A glutamate sits between a hydrophobic isoleucine and a run of basic residues on one strand of bacterial small ribosomal subunit protein uS17, the target of this nanobody. All structures and effects on binding come from evaluating computer-built models of the interface, not from measurement.

Target sequence: MKRNKRKVLQGIVLSNKMNKTVVVSVSRKFRHPKYEKLIEKRKKYYAHSENKNLEIGSIIKIMECRPISKIKRWRVIEG

Starting nanobody: QVQLQESGGGLVQAGGSLRLSCAASGNDIEYLSNGWYRQAPGKEREFVAAIYTDGSIYYADSVKGRFTISRDNAKNTVYLQMNSLKPEDTAVYYCASGTPEYWGQGTQVTVSS

Here is the predicted structure of the unmutated complex.
């Protein structure tokens, strides 16, 4: 009965050229405590998607899932 | 506070070129993603191009091969070189930063046939 909590991330589509896979950029920003600078860090994710109409630059959500391949452990959830 | 100011827009004939500039203040551009978006009258704002902190560059399919995004960290400025312009490129172009979170006021680009 107990379901493990799945991670959900929001990101931007970078590519939708792969079969049933989108490349998604997820960014975080933080301010250096000593310096007044915002610093953005990002990571690429490979997410399963049946939606072939996702355009580059779209803001979407991805959810952690059981690994589909070596690099694909995420899927696009309807956003 | 990050502030962005676009310039370089104007009227140009189809097939022509323009270079847009986005001067940033309040943060160094190399620490944030930077991009360009555009909005034509009566349409939603759409993605044009982005350059990320690691130097990766992405383009909307409609502009790929014609537009080039770049940056000059020393001048704290982001550029959009627009070549082979079409009437469909007519829009207000917005500079954006931080995923994006920060926006400029926009610069008008008009391409006549």
């Amino acid at each position: 009965m107990k379901r493990n909590k799945r991670k959900v991330l929001q990101g931007i589509v970078l590519s939708n050229k792969m079969n049933k896979t989108v490349v998604v950029s997820v960014s975080r920003k933080f301010r250096h405590p000593k310096y007044e600078k915002l610093i953005e860090k990002r990571k690429k994710y490979y997410a399963h998607s049946e939606n072939k109409n996702l355009e580059i630059g779209s803001i979407i959500k991805i959810m952690e899932c059981r690994p589909i391949s070596k690099i694909k452990r995420w899927r696009v959830i309807e956003g | 506070q990050v502030q962005l100011q676009e310039s370089g827009g104007g009227l140009v004939q189809a097939g022509g070129s323009l270079r847009l500039s986005c001067a940033a203040s309040g943060n160094d551009i190399e620490y944030l993603s930077n991009g360009w978006y555009r909005q034509a009258p009566g349409k939603e704002r759409e993605f044009v191009a982005a350059i990320y902190t690691d130097g990766s560059i992405y383009y909307a399919d409609s502009v790929k091969g014609r537009f080039t995004i770049s940056r000059d960290n020393a001048k704290n400025t982001v550029y959009l070189q627009m070549n082979s312009l079409k009437p469909e490129d007519t829009a207000v172009y917005y500079c954006a930063s931080g995923t994006p979170e920060y926006w400029g006021q926009g610069t008008q680009v008009t391409v006549s046939s």

That glutamate is the target's Glu40. Numbering runs sequentially along each chain, without an antibody scheme. Every swap is in the binder, and each variant is made from the baseline, the best design so far.

## Positions 27 and 54

What happens with tyrosine in place of Asn27 and glutamate in place of Asp54?

Prediction: Affinity is computed to be lower, with no reliable pose. In the baseline, Asn27 hydrogen-bonds to the backbone of the target's Leu38, and Asp54 forms a salt bridge with its Arg42. Either longer side chain might misalign these contacts.

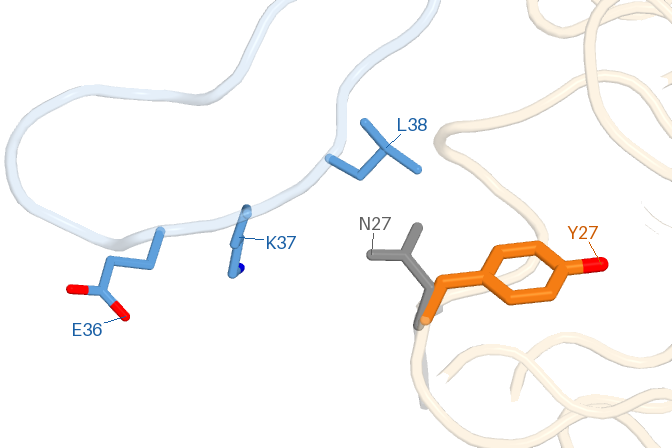
Tyrosine in place of Asn27 near the target's Glu36, Lys37 and Leu38, with the old side chain gray, the new one orange and target residues blue. Here and below, any dashes link polar atoms that lie close in one sampled model; the description keeps to bonds found in a majority of the models.

## Positions 33 and 52

How do aspartate in place of Ser33 and proline in place of Tyr52 fare?

Prediction: The pair is predicted to impair binding, and the pose is uncertain. Ser33 hydrogen-bonds to the target's Glu40, which could repel an aspartate. Proline may also forfeit Tyr52's packing against the target's Leu14 and Arg42.

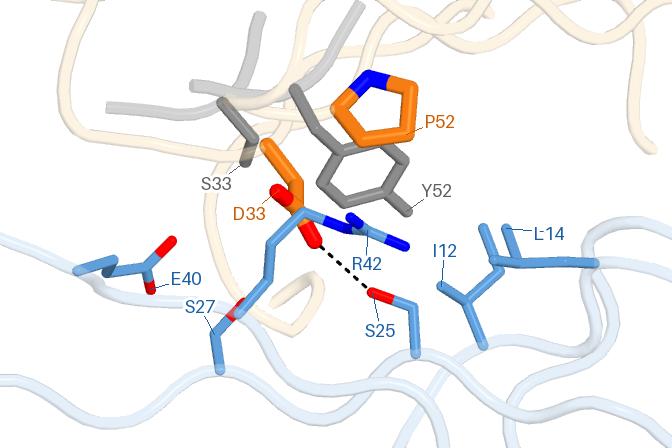
Aspartate at 33 and proline at 52 near the target's Leu14, Glu40 and Arg42.

## Positions 54 and 102

What about tyrosine in place of Asp54 and phenylalanine in place of Tyr102?

Prediction: The swaps are predicted to be harmless, but the baseline stays. Phe102 still rests against the target's Leu38. Binder positions 54 and 56 lose their bonds to the target's Arg42, suggesting these are dispensable.

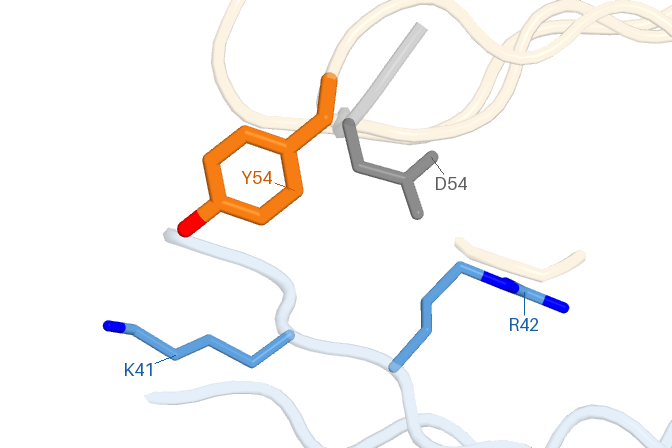
Tyrosine at 54 beside the target's Lys41 and Arg42.

## Positions 28 and 98

What comes of asparagine in place of Asp28 and proline in place of Gly98?

Prediction: Predicted affinity is about level, and the baseline stands. A hydrogen bond replaces the salt bridge to the target's Lys37. Pro98 adds packing against the target's Lys29 and Leu38, perhaps offsetting lost contacts with its Arg42 and Ser27.

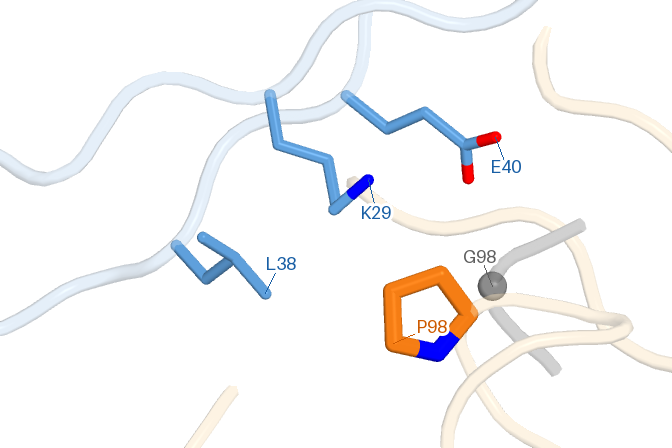
Proline at 98 near the target's Lys29, Leu38 and Glu40.

## Positions 31, 58 and 98

How does the binder take threonine in place of Tyr31, tryptophan in place of Tyr58 and leucine in place of Gly98?

Prediction: The combination is computed to be very unfavorable, with no dependable pose. Tyr31 lies against the target's Lys37 and Ile39 and bonds backbone to backbone with its Glu40. Threonine offers less surface, though either bulkier swap could also be responsible.

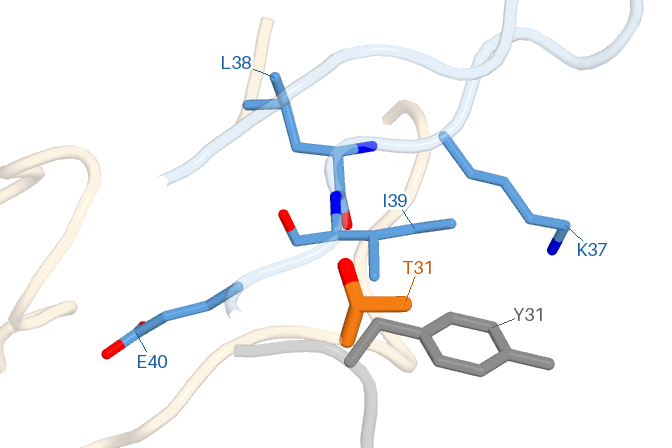
Threonine at 31, laid onto the baseline pose, beside the target's Lys37, Ile39 and Glu40.

## Positions 31, 52 and 98

What follows from asparagine in place of Tyr31, alanine in place of Tyr52 and tyrosine in place of Gly98?

Prediction: Predicted affinity is far lower, and no pose is trustworthy. Two packing rings disappear, while a new one may crowd the spot where glycine grazes the target's Lys29 and Glu40.

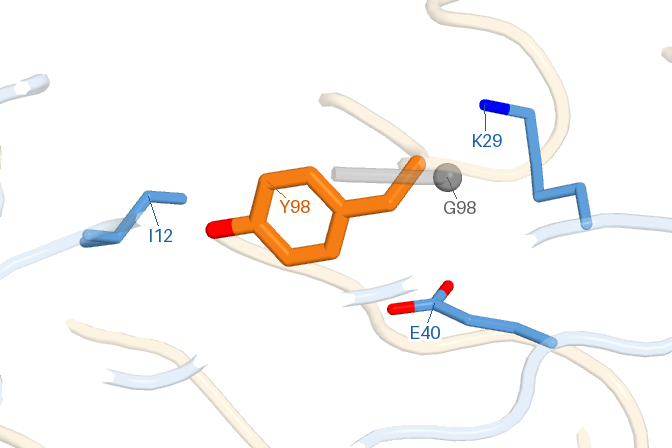
Tyrosine at 98, laid onto the baseline pose, near the target's Ile12, Lys29 and Glu40.

## Positions 54, 56 and 59

What about serine in place of Asp54, histidine in place of Ser56 and tryptophan in place of Tyr59?

Prediction: These are predicted to be very harmful, leaving the pose unresolved. The contacts do not explain why: the bonds from 54 and 56 to the target's Arg42 seemed expendable earlier, and Tyr59 only brushes its Ile56.

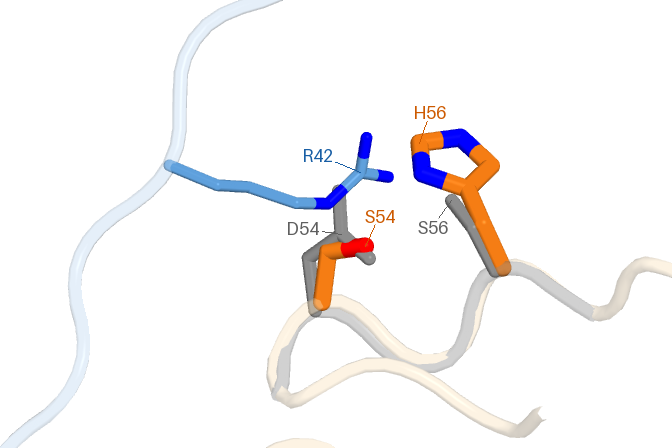
Serine at 54 and histidine at 56, laid onto the baseline pose, near the target's Arg42.

## Positions 52, 58 and 101

How do leucine in place of Tyr52, leucine in place of Tyr58 and aspartate in place of Glu101 fare?

Prediction: Predicted affinity is higher, and this becomes the baseline. Leu58 reaches the target's Ile12, Leu14 and Ile56, a greasy patch where tyrosine met only Leu14. Leu52 keeps the packing against the target's Arg42, and Asp101 the salt bridge to its Lys29.

The binder's Ser33 gains a hydrogen bond to that arginine as Asp54 and Ser56 lose their bonds, and its Thr53 engages the target's Glu40. Smaller side chains may allow a closer fit, though no swap is isolated.

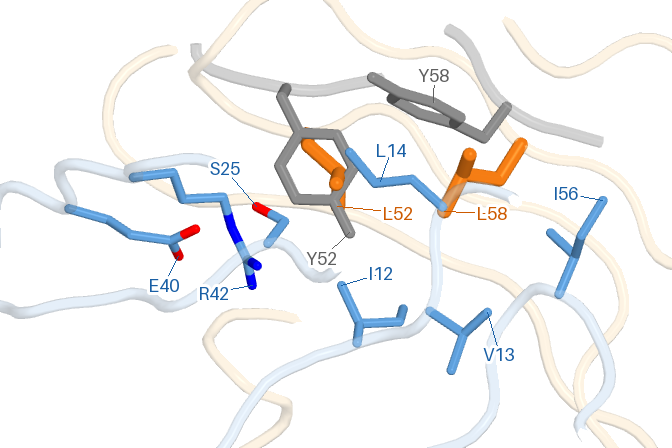
Leucines at 52 and 58 near the target's Ile12, Leu14, Arg42 and Ile56.

## Positions 59 and 101

What happens with phenylalanine in place of Tyr59 and isoleucine in place of Asp101?

Prediction: The pair is predicted to impair binding severely, with no credible pose. Tyr59 hardly meets the target, so the likelier cause is that isoleucine cannot pair with the charge of the target's Lys29.

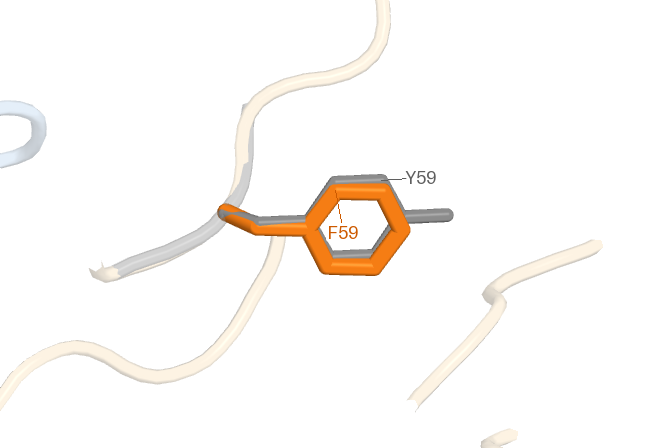
Phenylalanine at 59, laid onto the baseline pose, with no target residue close enough to draw.

## Positions 28 and 100

What comes of tryptophan in place of Asp28 and leucine in place of Pro100?

Prediction: The swaps are predicted to improve binding and are carried forward. Trp28 gives up the salt bridge but lies against the target's Tyr35 and Lys37, an aromatic ring and a long chain that suit its broad face. Leu100 packs against the target's Ile59, which proline only skims.

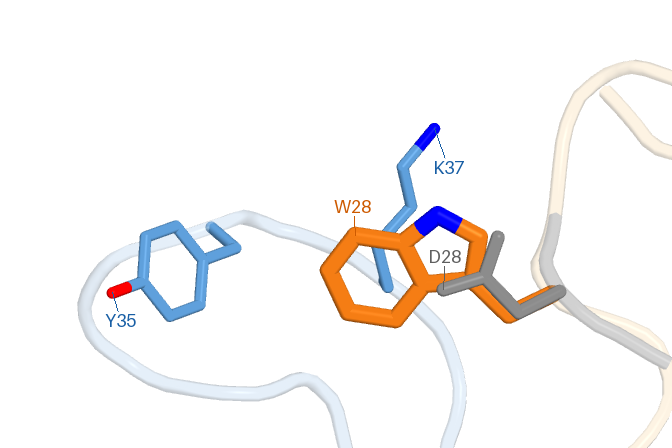
Tryptophan at 28 beside the target's Tyr35 and Lys37.

## Positions 27, 58 and 98

What about valine in place of Asn27, glutamate in place of Leu58 and threonine in place of Gly98?

Prediction: Computed affinity is much lower, and the pose is in doubt. Valine lacks Asn27's hydrogen-bonding amide, and glutamate brings charge to a hydrophobic patch. Threonine might also disturb the backbone bond Gly98 now makes to the target's Lys29.

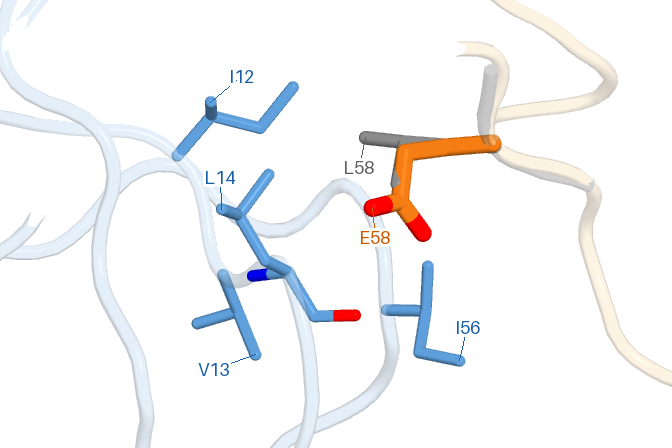
Glutamate at 58, laid onto the baseline pose, near the target's Ile12, Leu14 and Ile56.

## Positions 28 and 99

How do aspartate in place of Trp28 and leucine in place of Thr99 fare?

Prediction: The pair is computed to be unfavorable. Asp28 regains its salt bridge to the target's Lys37 but leaves its Tyr35 uncovered. Position 99 exchanges a hydrogen bond to the target's Arg42 for packing against its Ile12.

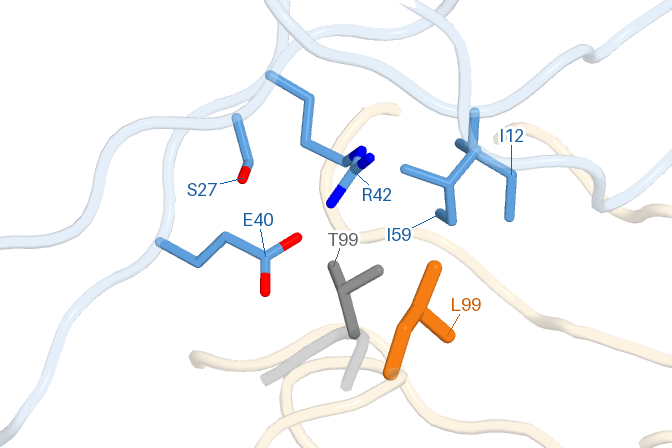
Leucine at 99 near the target's Ile12, Glu40 and Arg42.

## Positions 28 and 33

What if aspartate in place of Trp28 comes with threonine in place of Ser33?

Prediction: Predicted affinity is lower. Thr33 keeps serine's hydrogen bonds to the target's Glu40 and Arg42, so losing tryptophan's packing, as in the previous variant, is the likelier cause.

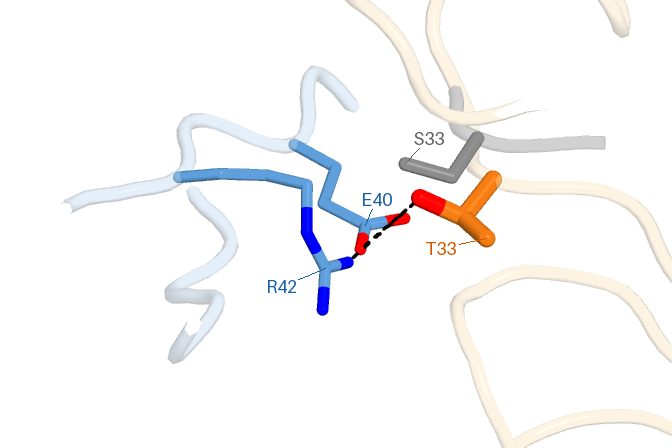
Threonine at 33 beside the target's Glu40 and Arg42.

## Positions 32, 52 and 98

What follows from valine in place of Leu32, phenylalanine in place of Leu52 and asparagine in place of Gly98?

Prediction: The set is predicted to be very harmful, with no secure pose. Valine may fall short of the target's Leu38, while the larger residues could crowd its Arg42 and Lys29.

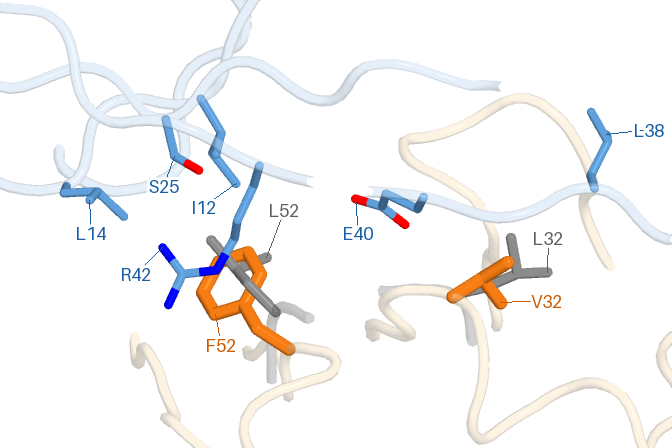
Phenylalanine at 52 and valine at 32 near the target's Leu38, Glu40 and Arg42.

## Positions 31 and 98

What happens with serine in place of Tyr31 and alanine in place of Gly98?

Prediction: Predicted affinity is far lower, and the binder shifts. Position 31 loses its packing against the target's Ile39 and its backbone bond to Glu40, while 98 loses its bond to the target's Lys29. The binder's Asn27 and Trp28 shed contacts too, suggesting that CDR1 depends on one or both original residues.

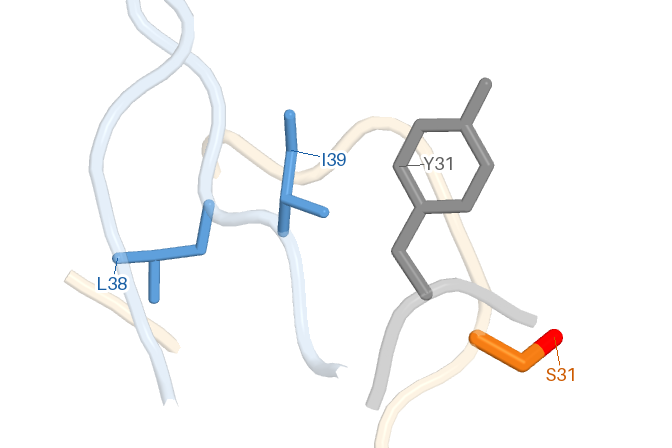
Serine at 31 near the target's Leu38 and Ile39.

## Positions 31, 54 and 58

What about histidine in place of Tyr31, asparagine in place of Asp54 and threonine in place of Leu58?

Prediction: These are computed to be strongly unfavorable, without a convincing pose. Smaller, more polar residues at 31 and 58 may cover the target's hydrophobic surfaces poorly. Asp54's hydrogen bond to the target's Ser25 could also be affected.

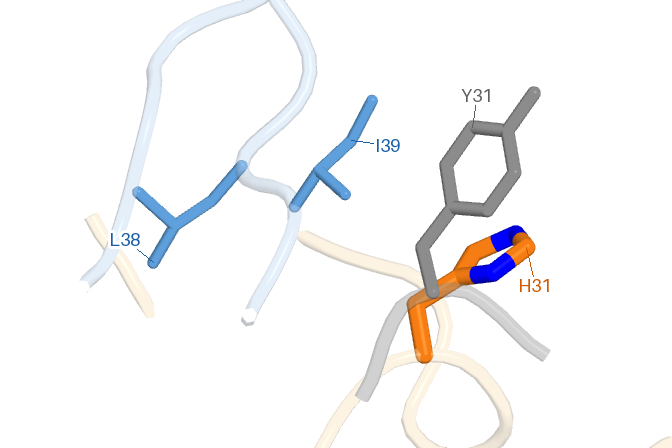
Histidine at 31 near the target's Leu38 and Ile39.

## Positions 27 and 31

How do leucine in place of Asn27 and histidine in place of Tyr31 fare?

Prediction: The pair is predicted to impair binding. His31 preserves tyrosine's contacts, but Leu27 finds no lasting partner, and Trp28 leaves the target's Tyr35. This points toward the lost hydrogen bond to the backbone of the target's Leu38.

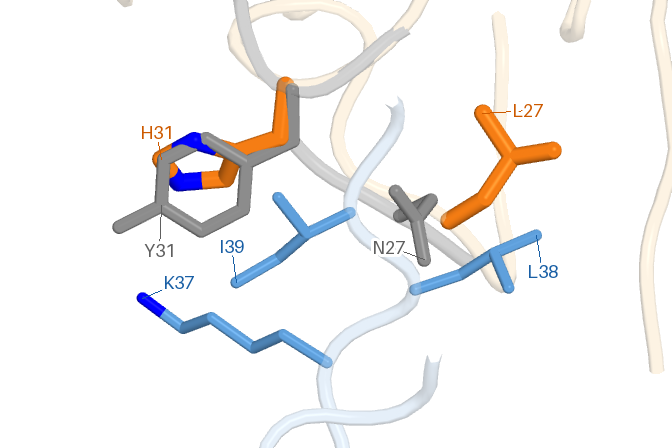
Histidine at 31 and leucine at 27 near the target's Lys37, Leu38 and Ile39.

## Positions 99 and 100

What comes of leucine in place of Thr99 and proline in place of Leu100?

Prediction: The swaps are predicted to be helpful and form the new baseline. Leu99 bonds to the target's Arg42 through its backbone, and Pro100 packs against the target's Gln10 and Ile59. The framework's Tyr37 gains contacts with the target's Gly57 and Ile59, while binder residues 32, 53 and 54 lose some. Leu99 fared worse alongside Asp28 and Leu100, so context appears to matter.

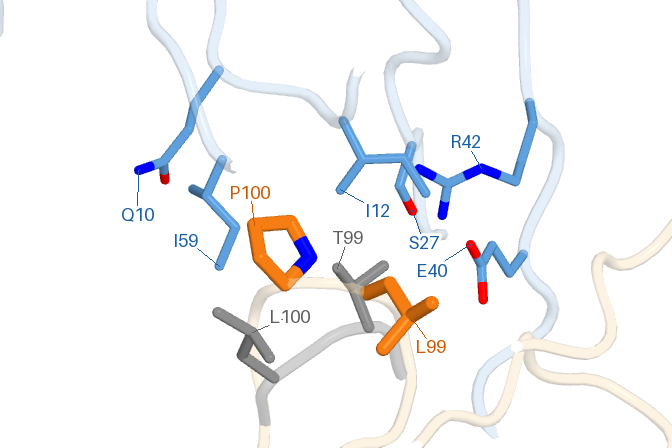
Leucine at 99 and proline at 100 near the target's Gln10, Arg42 and Ile59.

## Positions 27 and 99

What happens with tryptophan in place of Asn27 and glutamine in place of Leu99?

Prediction: Predicted affinity is much lower. Trp27 keeps a bond to the backbone of the target's Leu38 and reaches its His32 and Tyr35, while Gln99 trades the target's Arg42 for its Ser27 and Lys29. However, the binder's Trp28 and Tyr37 lose contacts, which may outweigh the gains.

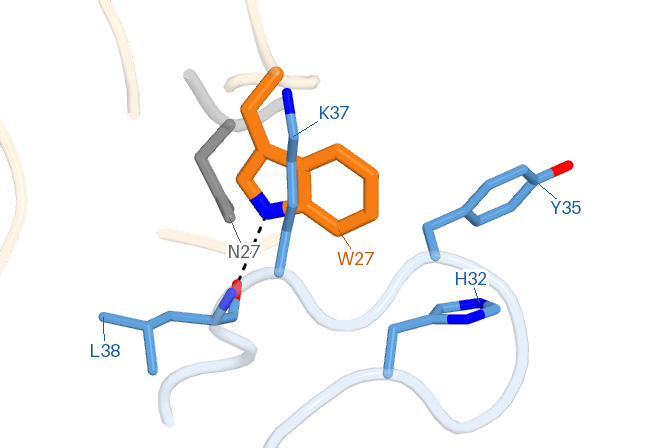
Tryptophan at 27 near the target's His32, Tyr35, Lys37 and Leu38.

## What the target wants

The best design carries Trp28, Leu52, Leu58, Leu99 and Asp101. Its predicted affinity is far higher than the start's, and its interface is modelled with confidence.

Best design: QVQLQESGGGLVQAGGSLRLSCAASGNWIEYLSNGWYRQAPGKEREFVAAILTDGSILYADSVKGRFTISRDNAKNTVYLQMNSLKPEDTAVYYCASGLPDYWGQGTQVTVSS

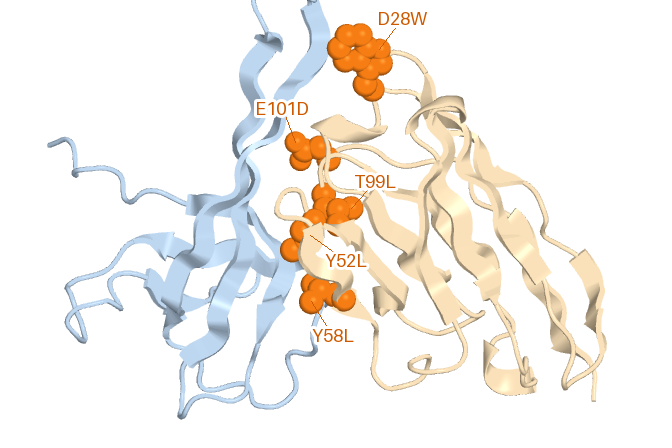
The whole complex, with the target pale blue, the binder pale orange and side chains that differ from the start as orange spheres.

The predictions favor a CDR1 that follows the target's strand: asparagine at 27 bonding to the backbone of Leu38, tryptophan at 28 covering Tyr35 and Lys37, tyrosine at 31 over Ile39, and a small hydroxyl side chain at 33 linking Glu40 and Arg42.

Elsewhere they favor leucines at 52 and 58 against the target's Arg42 and Ile56, leucine and proline at 99 and 100, and an acid at 101 for the target's Lys29. The framework's Tyr37, Phe47 and Trp103 cover the target's surface from Ile56 to Ile59.

They argue against replacing Asn27, shrinking Tyr31, putting polar residues at 58 or removing the charge at 101. At 98, only proline appears in place of glycine without a predicted loss. Because every variant combines swaps, these preferences remain inferences.